The target was the archaeal tRNA(fMet)-specific endonuclease VapC.

Target sequence: MGKGSERMEKPKIIDTSALYPLVKKMGRQITDIAKELTILDLTWYELGNVLVKAAIREEIKKLGEVAQVWREILSAMKTEKVREIEEVAQLAKKDRLTYYDAAYIYKASKMNLKLITEDQELKNRYPELCISINEL

Starting nanobody, numbered sequentially along the chain: EVQLVESGGGLVQPGGSLRLSCAASGRGFSIFRIGWFRQAPGQEREFVALINWITGDTDYSDSAKGRFTISRDNAKNTVYLQMNSLKPEDTGVYFCAAISPGSNRPSYWGQGTQVTVSS

The two are predicted to dock like this:
Amino acid sequence: MGKGSERMEKPKIIDTSALYPLVKKMGRQITDIAKELTILDLTWYELGNVLVKAAIREEIKKLGEVAQVWREILSAMKTEKVREIEEVAQLAKKDRLTYYDAAYIYKASKMNLKLITEDQELKNRYPELCISINEL
Amino acid sequence: EVQLVESGGGLVQPGGSLRLSCAASGRGFSIFRIGWFRQAPGQEREFVALINWITGDTDYSDSAKGRFTISRDNAKNTVYLQMNSLKPEDTGVYFCAAISPGSNRPSYWGQGTQVTVSS
């Protein structure tokens, strides 16, 4: 039906909480939709940290090879920067978000995009903005 | 979950001014674009003006440009529509509306406030 196609083919912003499990679910097939996904420059750092922590916990055997695959995947996506400190900070304060979460919310609003996230607090606070990966 | 309450409508002469208010409440209302639609008798609701709460970006219909100004007051959680140089064709019920991110259609509506421009 058209809603499923519109959701995946319509541009969306995605945070690290959803990106990691989504890629694990889809594998290399994520590249088929990657150009419709927007991430932040912040997302690169967050994802890198996830990989490091997973490697330290011995959940990843070949960190270099895994990281290279992730670099290729992220490179296929649209990366945005958020430099609007005044707007982001005011949002974070008003809605009691971390600055980092507010950056995702700000950019989603600026670009008029839904946010794919698995962060339950964000989904509870903004049910009209947030989509979980199970809804894709 | 977003509630919108309009006020400020009334009867005004052509060329006059009115300021409409829309008080917004509800968890997470800040992510919505909030604005105004109007409905004349026998017609469908039409877009008037919209403001993105977070970014402050505004958008206006052709009929509103140059005469109407939309703004927001973050401390009062209120969106305003300043209507100047009013014409009889501006007569109608003005609805405050909230549009979800990623959509072009309002998800929430206020109850409306009547604006009548008549000599």
């Amino acid at each position: 039906m058209g809603k499923g196609s519109e959701r995946m083919e319509k541009p969306k912003i995605i945070d690290t909480s959803a990106l990691y499990p989504l890629v694990k679910k889809m594998g290399r097939q994520i590249t088929d939709i990657a150009k419709e996904l927007t991430i932040l420059d912040l997302t690169w750092y967050e994802l890198g940290n996830v990989l490091v922590k997973a490697a330290i916990r011995e959940e990843i055997k070949k960190l270099g090879e895994v990281a290279q695959v992730w670099r290729e995947i992220l490179s296929a996506m649209k990366t945005e920067k958020v430099r609007e400190i005044e707007e982001v900070a005011q949002l974070a304060k008003k809605d009691r978000l971390t600055y980092y979460d507010a950056a995702y919310i700000y950019k989603a609003s600026k670009m008029n995009l839904k946010l794919i996230t698995e962060d339950q607090e964000l989904k509870n606070r903004y049910p009209e903005l947030c989509i979980s990966i199970n809804e894709l | 979950e977003v509630q919108l309450v309009e006020s400020g409508g009334g009867l005004v002469q052509p060329g006059g001014s009115l300021r409409l208010s829309c008080a917004a409440s509800g968890r997470g209302f800040s992510i919505f674009r909030i604005g105004w639609f109007r409905q004349a008798p026998g017609q469908e609701r039409e877009f008037v003006a919209l403001i993105n709460w977070i970014t402050g970006d505004t958008d206006y219909s052709d009929s509103a440009k140059g005469r109407f100004t939309i703004s927001r007051d973050n401390a009062k959680n209120t969106v305003y529509l300043q209507m100047n140089s009013l014409k009889p064709e501006d007569t109608g019920v003005y609805f405050c509306a909230a549009i979800s991110p990623g959509s072009n259609r309002p998800s929430y509506w206020g109850q409306g406030t009547q604006v009548t421009v008549s000599s």

Nobody measured binding here: all structures and outcomes came from computational prediction.

## Mutant 1: position 103

When Ser103 to Thr was introduced in the binder's CDR3, what we saw was tighter predicted binding. Serine had only grazed the target's Asn112, whereas threonine hydrogen-bonded to it through the backbone. Any help from the extra methyl group was therefore probably indirect, perhaps through loop shape. Although a few contacts elsewhere were lost, this mutant became the template, the design on which further replacements were made.

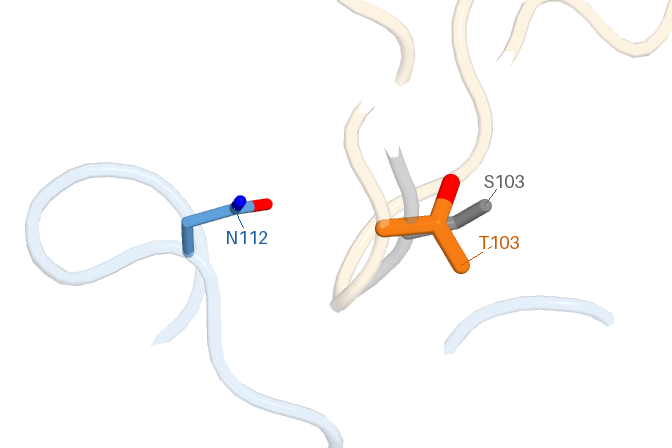
Ser103 to Thr near the target's Asn112, with the old side chain in gray, the new one in orange and target residues in blue. Each close-up shows one of several predicted models, with close polar atoms joined by dashes; the description keeps to bonds found in a majority of the models.

## Mutant 2: position 32

Following Phe32 to His in CDR1, the binder was predicted to bind less tightly. Phenylalanine had rested against the target's Glu128, but histidine packed against and hydrogen-bonded to its Ser109 instead. The binder shifted, and its Ile31 lost touch with the target's Tyr126 and Leu129, which may have outweighed the new contacts. The template stayed as it was.

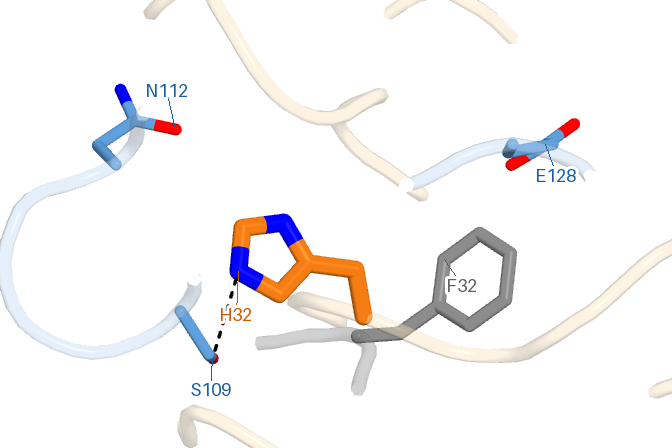
Phe32 to His, with the target's Ser109, Asn112 and Glu128.

## Mutant 3: positions 29, 30 and 101

Binding-wise, the mutant with Phe29 to Leu, Ser30 to Arg and Pro101 to Lys was predicted to be severely impaired. No reliable complex emerged, and it was dropped. In the template, Phe29 had brushed the target's Lys94, Ser30 had hydrogen-bonded to its Asp95, and Pro101 had lain against its Leu129. Long, charged side chains may have fitted poorly, but no single replacement could be blamed.

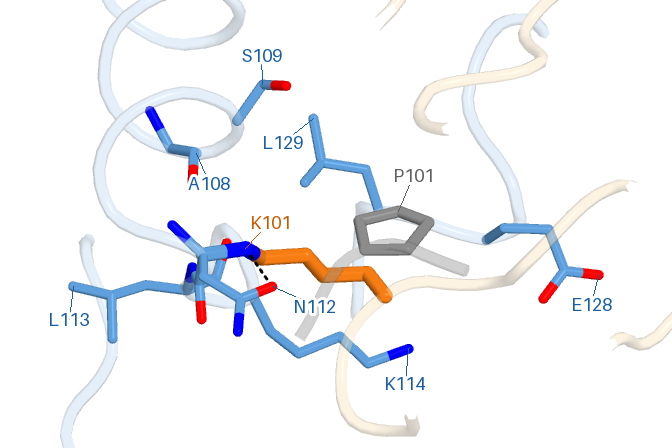
Pro101 to Lys, with target residues including Asn112, Glu128 and Leu129.

## Mutant 4: positions 31, 55 and 103

Introducing Ile31 to Tyr, Thr55 to Arg and Thr103 to Leu gave much looser predicted binding. The model could not place this binder with confidence, so the template was kept. Thr55, in CDR2, had nestled against the target's Tyr106 and Lys110. An arginine there could have repelled the lysine, though the other two replacements might also have contributed.

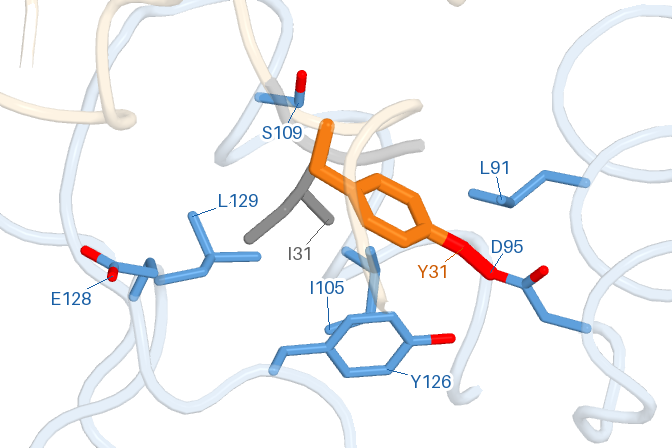
Ile31 to Tyr, with target residues including Tyr126, Glu128 and Leu129.

## Mutant 5: position 108

After Tyr108 to His in CDR3, the binder was expected to bind about as tightly as the template. Tyrosine had both packed against and hydrogen-bonded to the target's Glu128, which the shorter histidine scarcely reached. Those contacts apparently mattered little here, but with nothing gained, Tyr108 stayed.

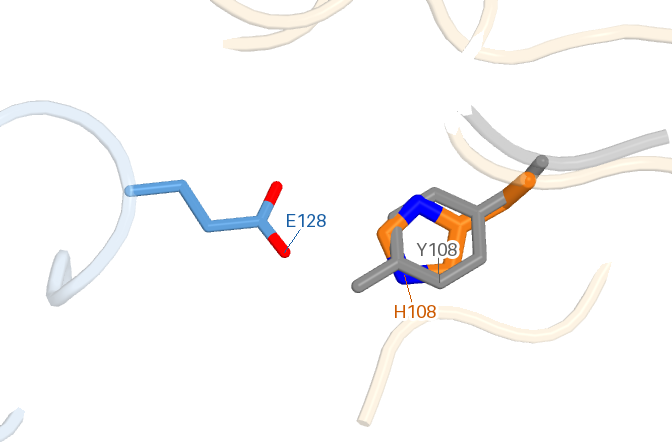
Tyr108 to His, beside the target's Glu128.

## Mutant 6: positions 33, 55 and 108

The mutant combining Arg33 to Asn, Thr55 to Glu and Tyr108 to Phe was heavily impaired in predicted binding. It had no dependable docked structure and was discarded. Phenylalanine lacked a hydroxyl to offer the target's Glu128, and Arg33 had only skimmed the target's Asn112. Glutamate might have been expected to suit the target's Lys110, but any such benefit did not rescue the combination.

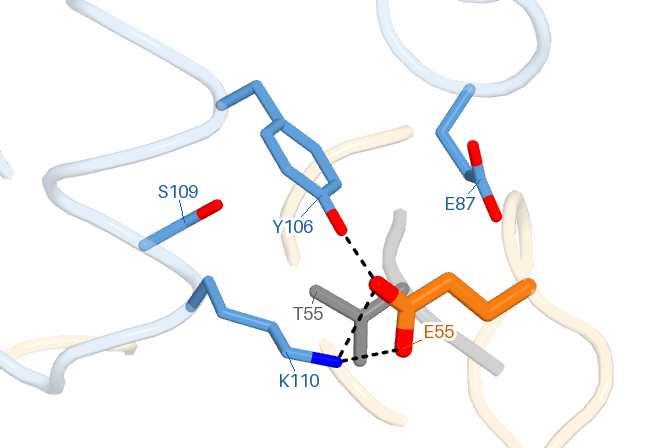
Thr55 to Glu, with the target's Glu87, Tyr106, Ser109 and Lys110.

## Mutant 7: positions 31, 32 and 103

With Ile31 to Leu, Phe32 to His and Thr103 to Ser, we saw far looser predicted binding. His32 hydrogen-bonded to the target's Glu128, and Ser103 kept the backbone bond to its Asn112. However, Leu31 held only the target's Tyr126, letting go of Leu129, and contacts with the target's Leu91, Lys94 and Asp95 also disappeared. Thinner packing may have been the cost, and the template was retained.

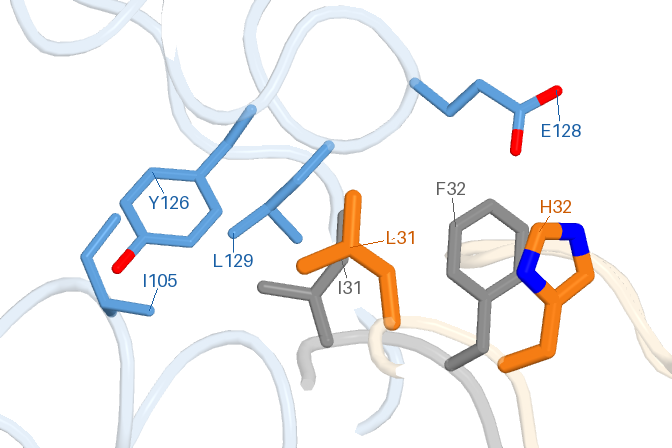
Ile31 to Leu and Phe32 to His, with the target's Ile105, Tyr126, Glu128 and Leu129.

## Mutant 8: positions 31, 32 and 33

Following Ile31 to Ser, Phe32 to Tyr and Arg33 to Pro, the binder was predicted to bind much less tightly. It found no convincing position on the target and was set aside. Serine offered little to cover the target's Tyr126 and Leu129, and proline could have distorted the end of CDR1, but these possibilities were not separated.

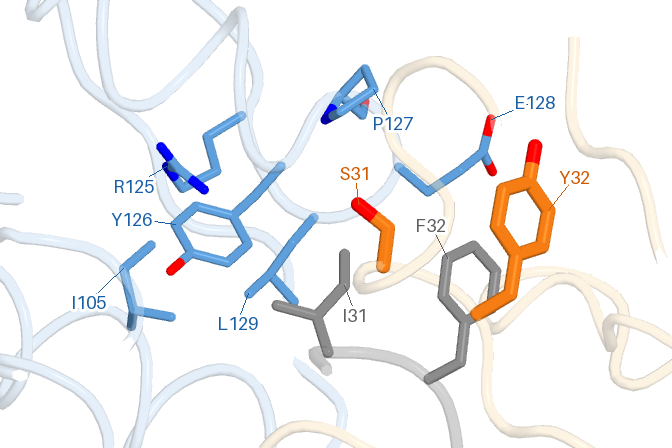
Ile31 to Ser and Phe32 to Tyr, with target residues including Tyr126, Glu128 and Leu129.

## Mutant 9: positions 30, 52 and 108

For computed binding, the mutant with Ser30 to Ala, Asn52 to His and Tyr108 to Met was greatly impaired. Its placement was uncertain, and it went no further. The three original residues had hydrogen-bonded to the target's Asp95, Ser109 and Glu128, respectively, so several polar contacts were disturbed at once.

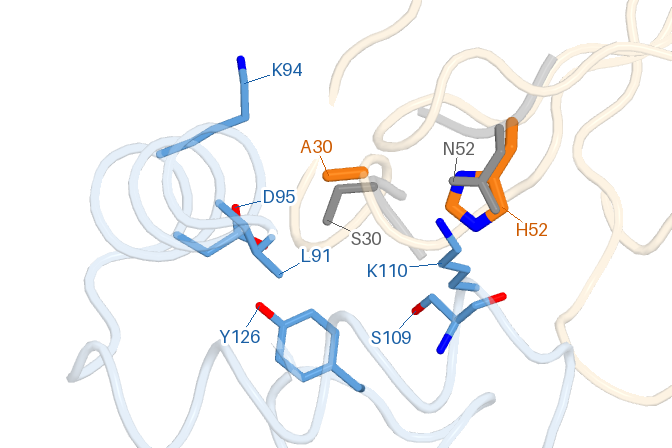
Ser30 to Ala and Asn52 to His, with target residues including Lys94, Asp95 and Ser109.

## Mutant 10: positions 31, 32 and 103

When Ile31 to Tyr, Phe32 to His and Thr103 to Asn went in together, the prediction was tighter binding. Tyr31 kept isoleucine's contacts with the target's Tyr126 and Leu129, while also packing on Glu128 and hydrogen-bonding to its backbone. His32 lay against that same glutamate and added a hydrogen bond that phenylalanine could not make. Asn103 preserved the backbone bond to the target's Asn112.

Hydrogen bonds to the target's Lys94 and Asp95 were lost, but a fuller grip on the loop around Glu128 seemed to compensate. Since His32 alone had hurt, its value probably depended on its neighbors. This mutant became the template.

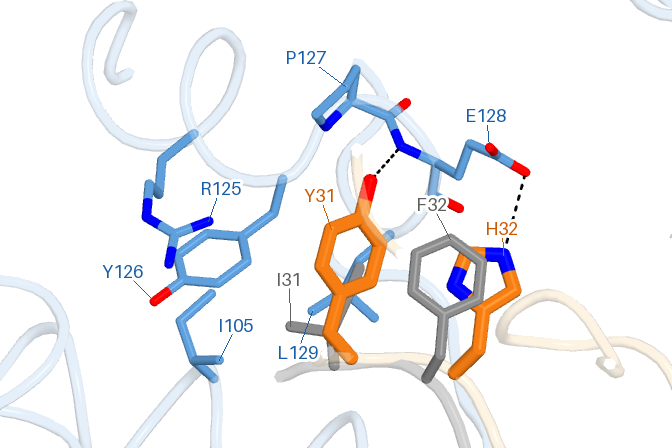
Ile31 to Tyr and Phe32 to His, with target residues including Tyr126, Glu128 and Leu129.

## Mutant 11: position 57

After Asp57 to Arg in CDR2, the binder was expected to bind far less tightly. Aspartate had packed against the target's Lys110 and formed a salt bridge with it. Arginine most likely turned that attraction into repulsion, and no credible complex remained. Asp57 was kept.

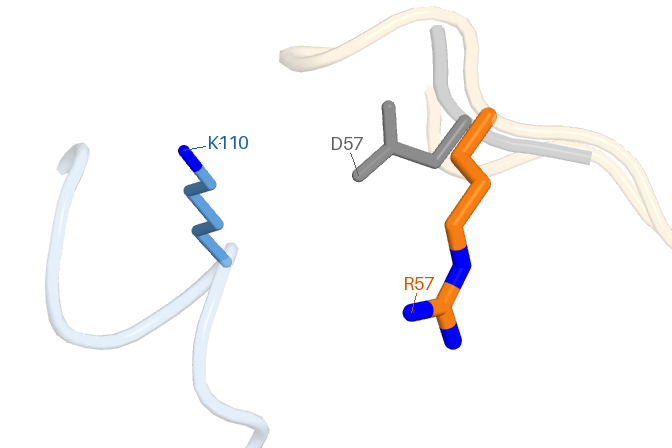
Asp57 to Arg, beside the target's Lys110.

## Mutant 12: positions 101, 103 and 108

Binding-wise, the mutant with Pro101 to Ile, Asn103 to Thr and Tyr108 to Arg was modelled as strongly impaired. Ile101 kept proline's contact with the target's Leu129 but traded Glu128 for Asn112, Leu113 and Lys114. Neither Thr103 nor Arg108 held a stable contact, and His32 stopped packing on the target's Glu128. CDR3 may have rearranged at that glutamate's expense, and the template stood.

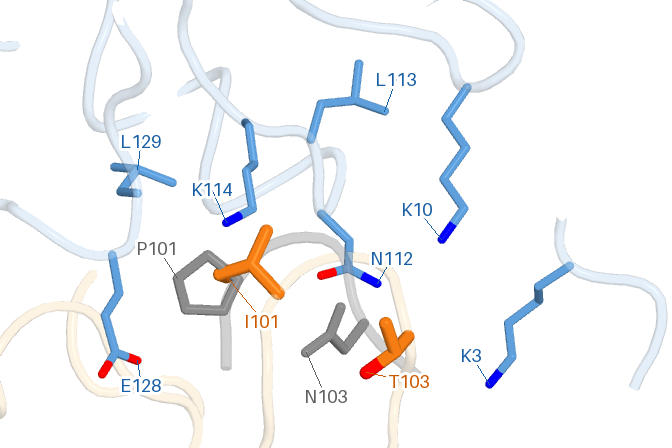
Pro101 to Ile and Asn103 to Thr, with target residues including Asn112, Lys114, Glu128 and Leu129.

## Mutant 13: positions 33, 52 and 108

Introducing Arg33 to Tyr, Asn52 to Ser and Tyr108 to Arg led to much looser computed binding. No trustworthy arrangement was found, so none was adopted. Asn52 had hydrogen-bonded to both the side chain and backbone of the target's Ser109. Serine may have been too short to do the same, though its effect was not isolated.

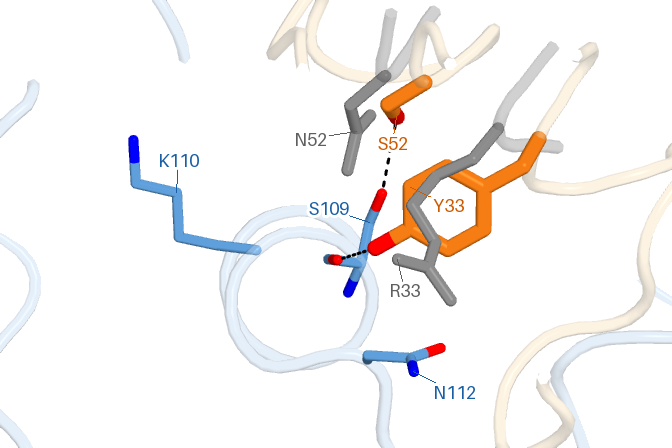
Arg33 to Tyr and Asn52 to Ser, with the target's Ser109, Lys110 and Asn112.

## Mutant 14: position 33

Following Arg33 to Asn alone, the binder was predicted to bind less tightly. Both residues made only glancing contact with the target's Asn112, but CDR3 changed: Ser100 lost its hydrogen bond to the target's Glu128, and Asn103 lost its bond to the target's Asn112. Arginine may have been supporting that loop, and it stayed.

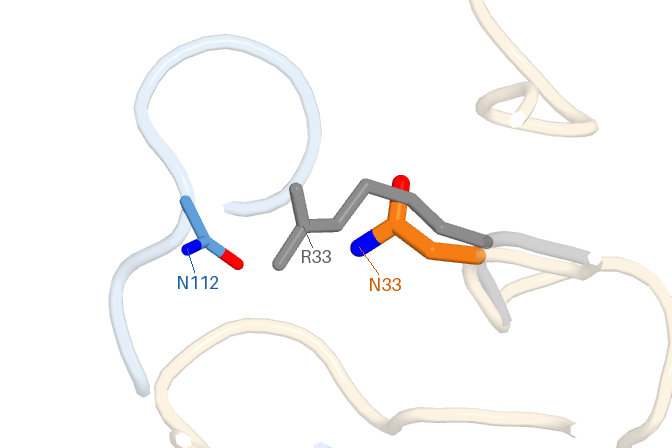
Arg33 to Asn, near the target's Asn112.

## Mutant 15: position 103

In predicted binding, the Asn103 to Thr mutant was essentially unchanged. Either residue made the backbone hydrogen bond to the target's Asn112. This suggested that mutant 10 owed its gain to the Tyr31 and His32 pair. The template kept Asn103.

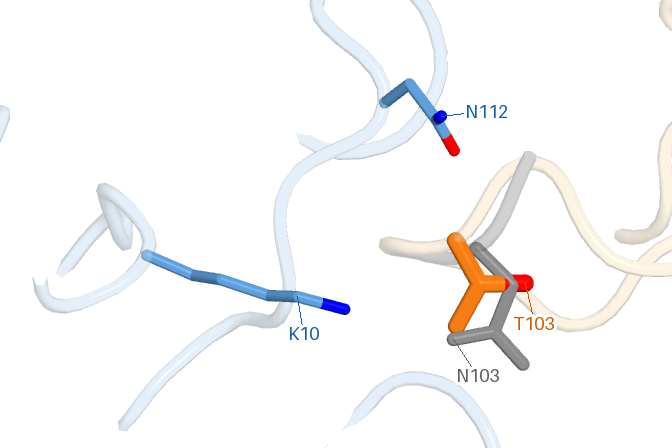
Asn103 to Thr, with the target's Lys10 and Asn112.

## Mutant 16: position 55

With Thr55 to Leu, what we saw was far looser predicted binding. Leucine kept threonine's contacts with the target's Tyr106 and Lys110 and added Ser109. Meanwhile, Tyr31 left the target's Glu128 for Arg125, and Arg27 lost its bond to the backbone of the target's Asn124. The larger side chain may have nudged the binder out of register, so Thr55 was retained.

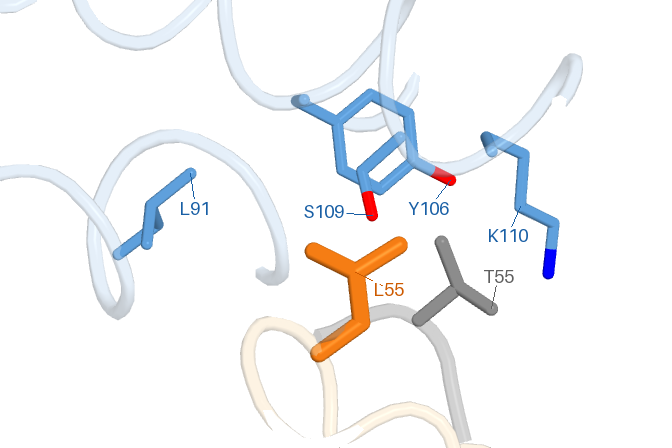
Thr55 to Leu, with the target's Leu91, Tyr106, Ser109 and Lys110.

## Mutant 17: position 27

After Arg27 to His in CDR1, the binder was expected to bind about as tightly as before. Arginine had hydrogen-bonded to the backbone of the target's Asn124 and leaned on its Pro127, while histidine just brushed Asn124. These contacts seemed dispensable, and the template did not change.

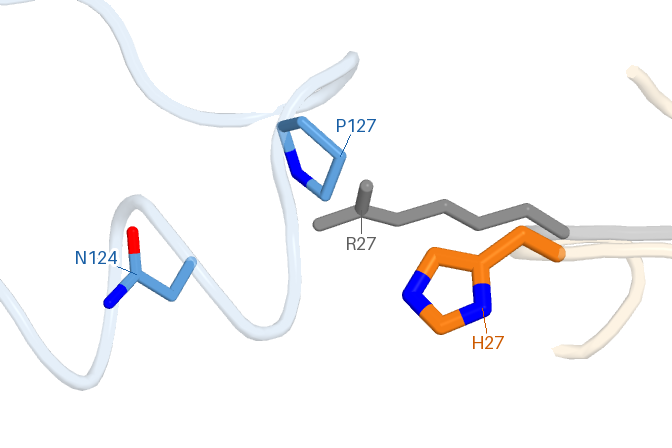
Arg27 to His, with the target's Asn124 and Pro127.

## Mutant 18: position 30

Binding-wise, the Ser30 to Thr mutant was predicted to be about the same. Serine had only grazed the target's Lys94, and threonine grazed that residue and Arg125. The added methyl group found little to hold, and it was not carried forward.

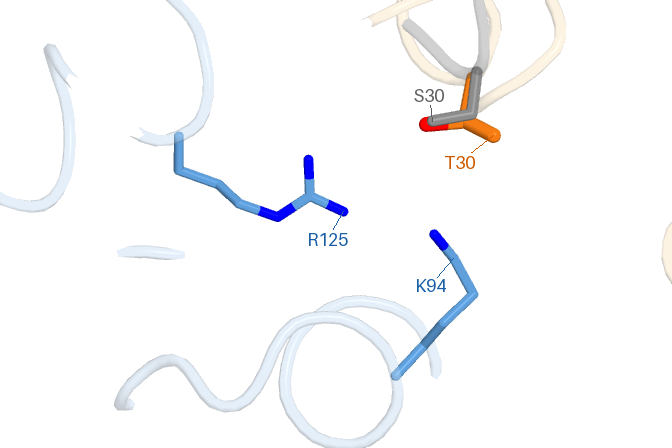
Ser30 to Thr, with the target's Lys94 and Arg125.

## The design and its target

The best design was mutant 10, carrying Tyr31, His32 and Asn103. Its interface was confidently modelled, and its predicted binding was far better than the starting nanobody's.

Final sequence: EVQLVESGGGLVQPGGSLRLSCAASGRGFSYHRIGWFRQAPGQEREFVALINWITGDTDYSDSAKGRFTISRDNAKNTVYLQMNSLKPEDTGVYFCAAISPGNNRPSYWGQGTQVTVSS

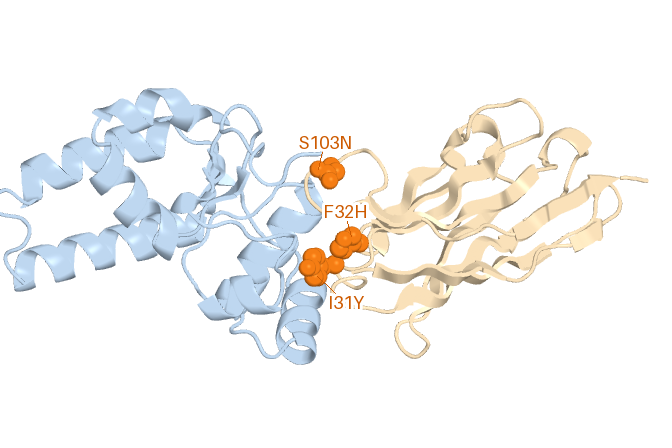
The whole final complex, with the target in pale blue, the binder in pale orange and side chains that differ from the start as orange spheres.

The predictions favored a close grip on the target's loop from Tyr126 to Leu129. That meant pairing a broad aromatic tyrosine at binder position 31 with a hydrogen-bonding histidine at 32, while Ser100 and Pro101 also engaged the target's Glu128. At the target's Asn112, CDR3 relied largely on backbone bonds, and asparagine or threonine served equally at 103.

Along the target helix bearing Tyr106, Ser109 and Lys110, the favored binder offered a hydrogen-bonding Asn52, a hydrophobic Ile54, a compact Thr55 and a negatively charged Asp57. Binder positions 27, 30 and 108 each tolerated the single replacement tried alone there.

The predictions argued against a positive charge at binder position 57, extra bulk at 55, shortening Arg33 to asparagine, and installing His32 on its own. New contacts tended not to pay when they came with a weaker hold on the target's Glu128 loop.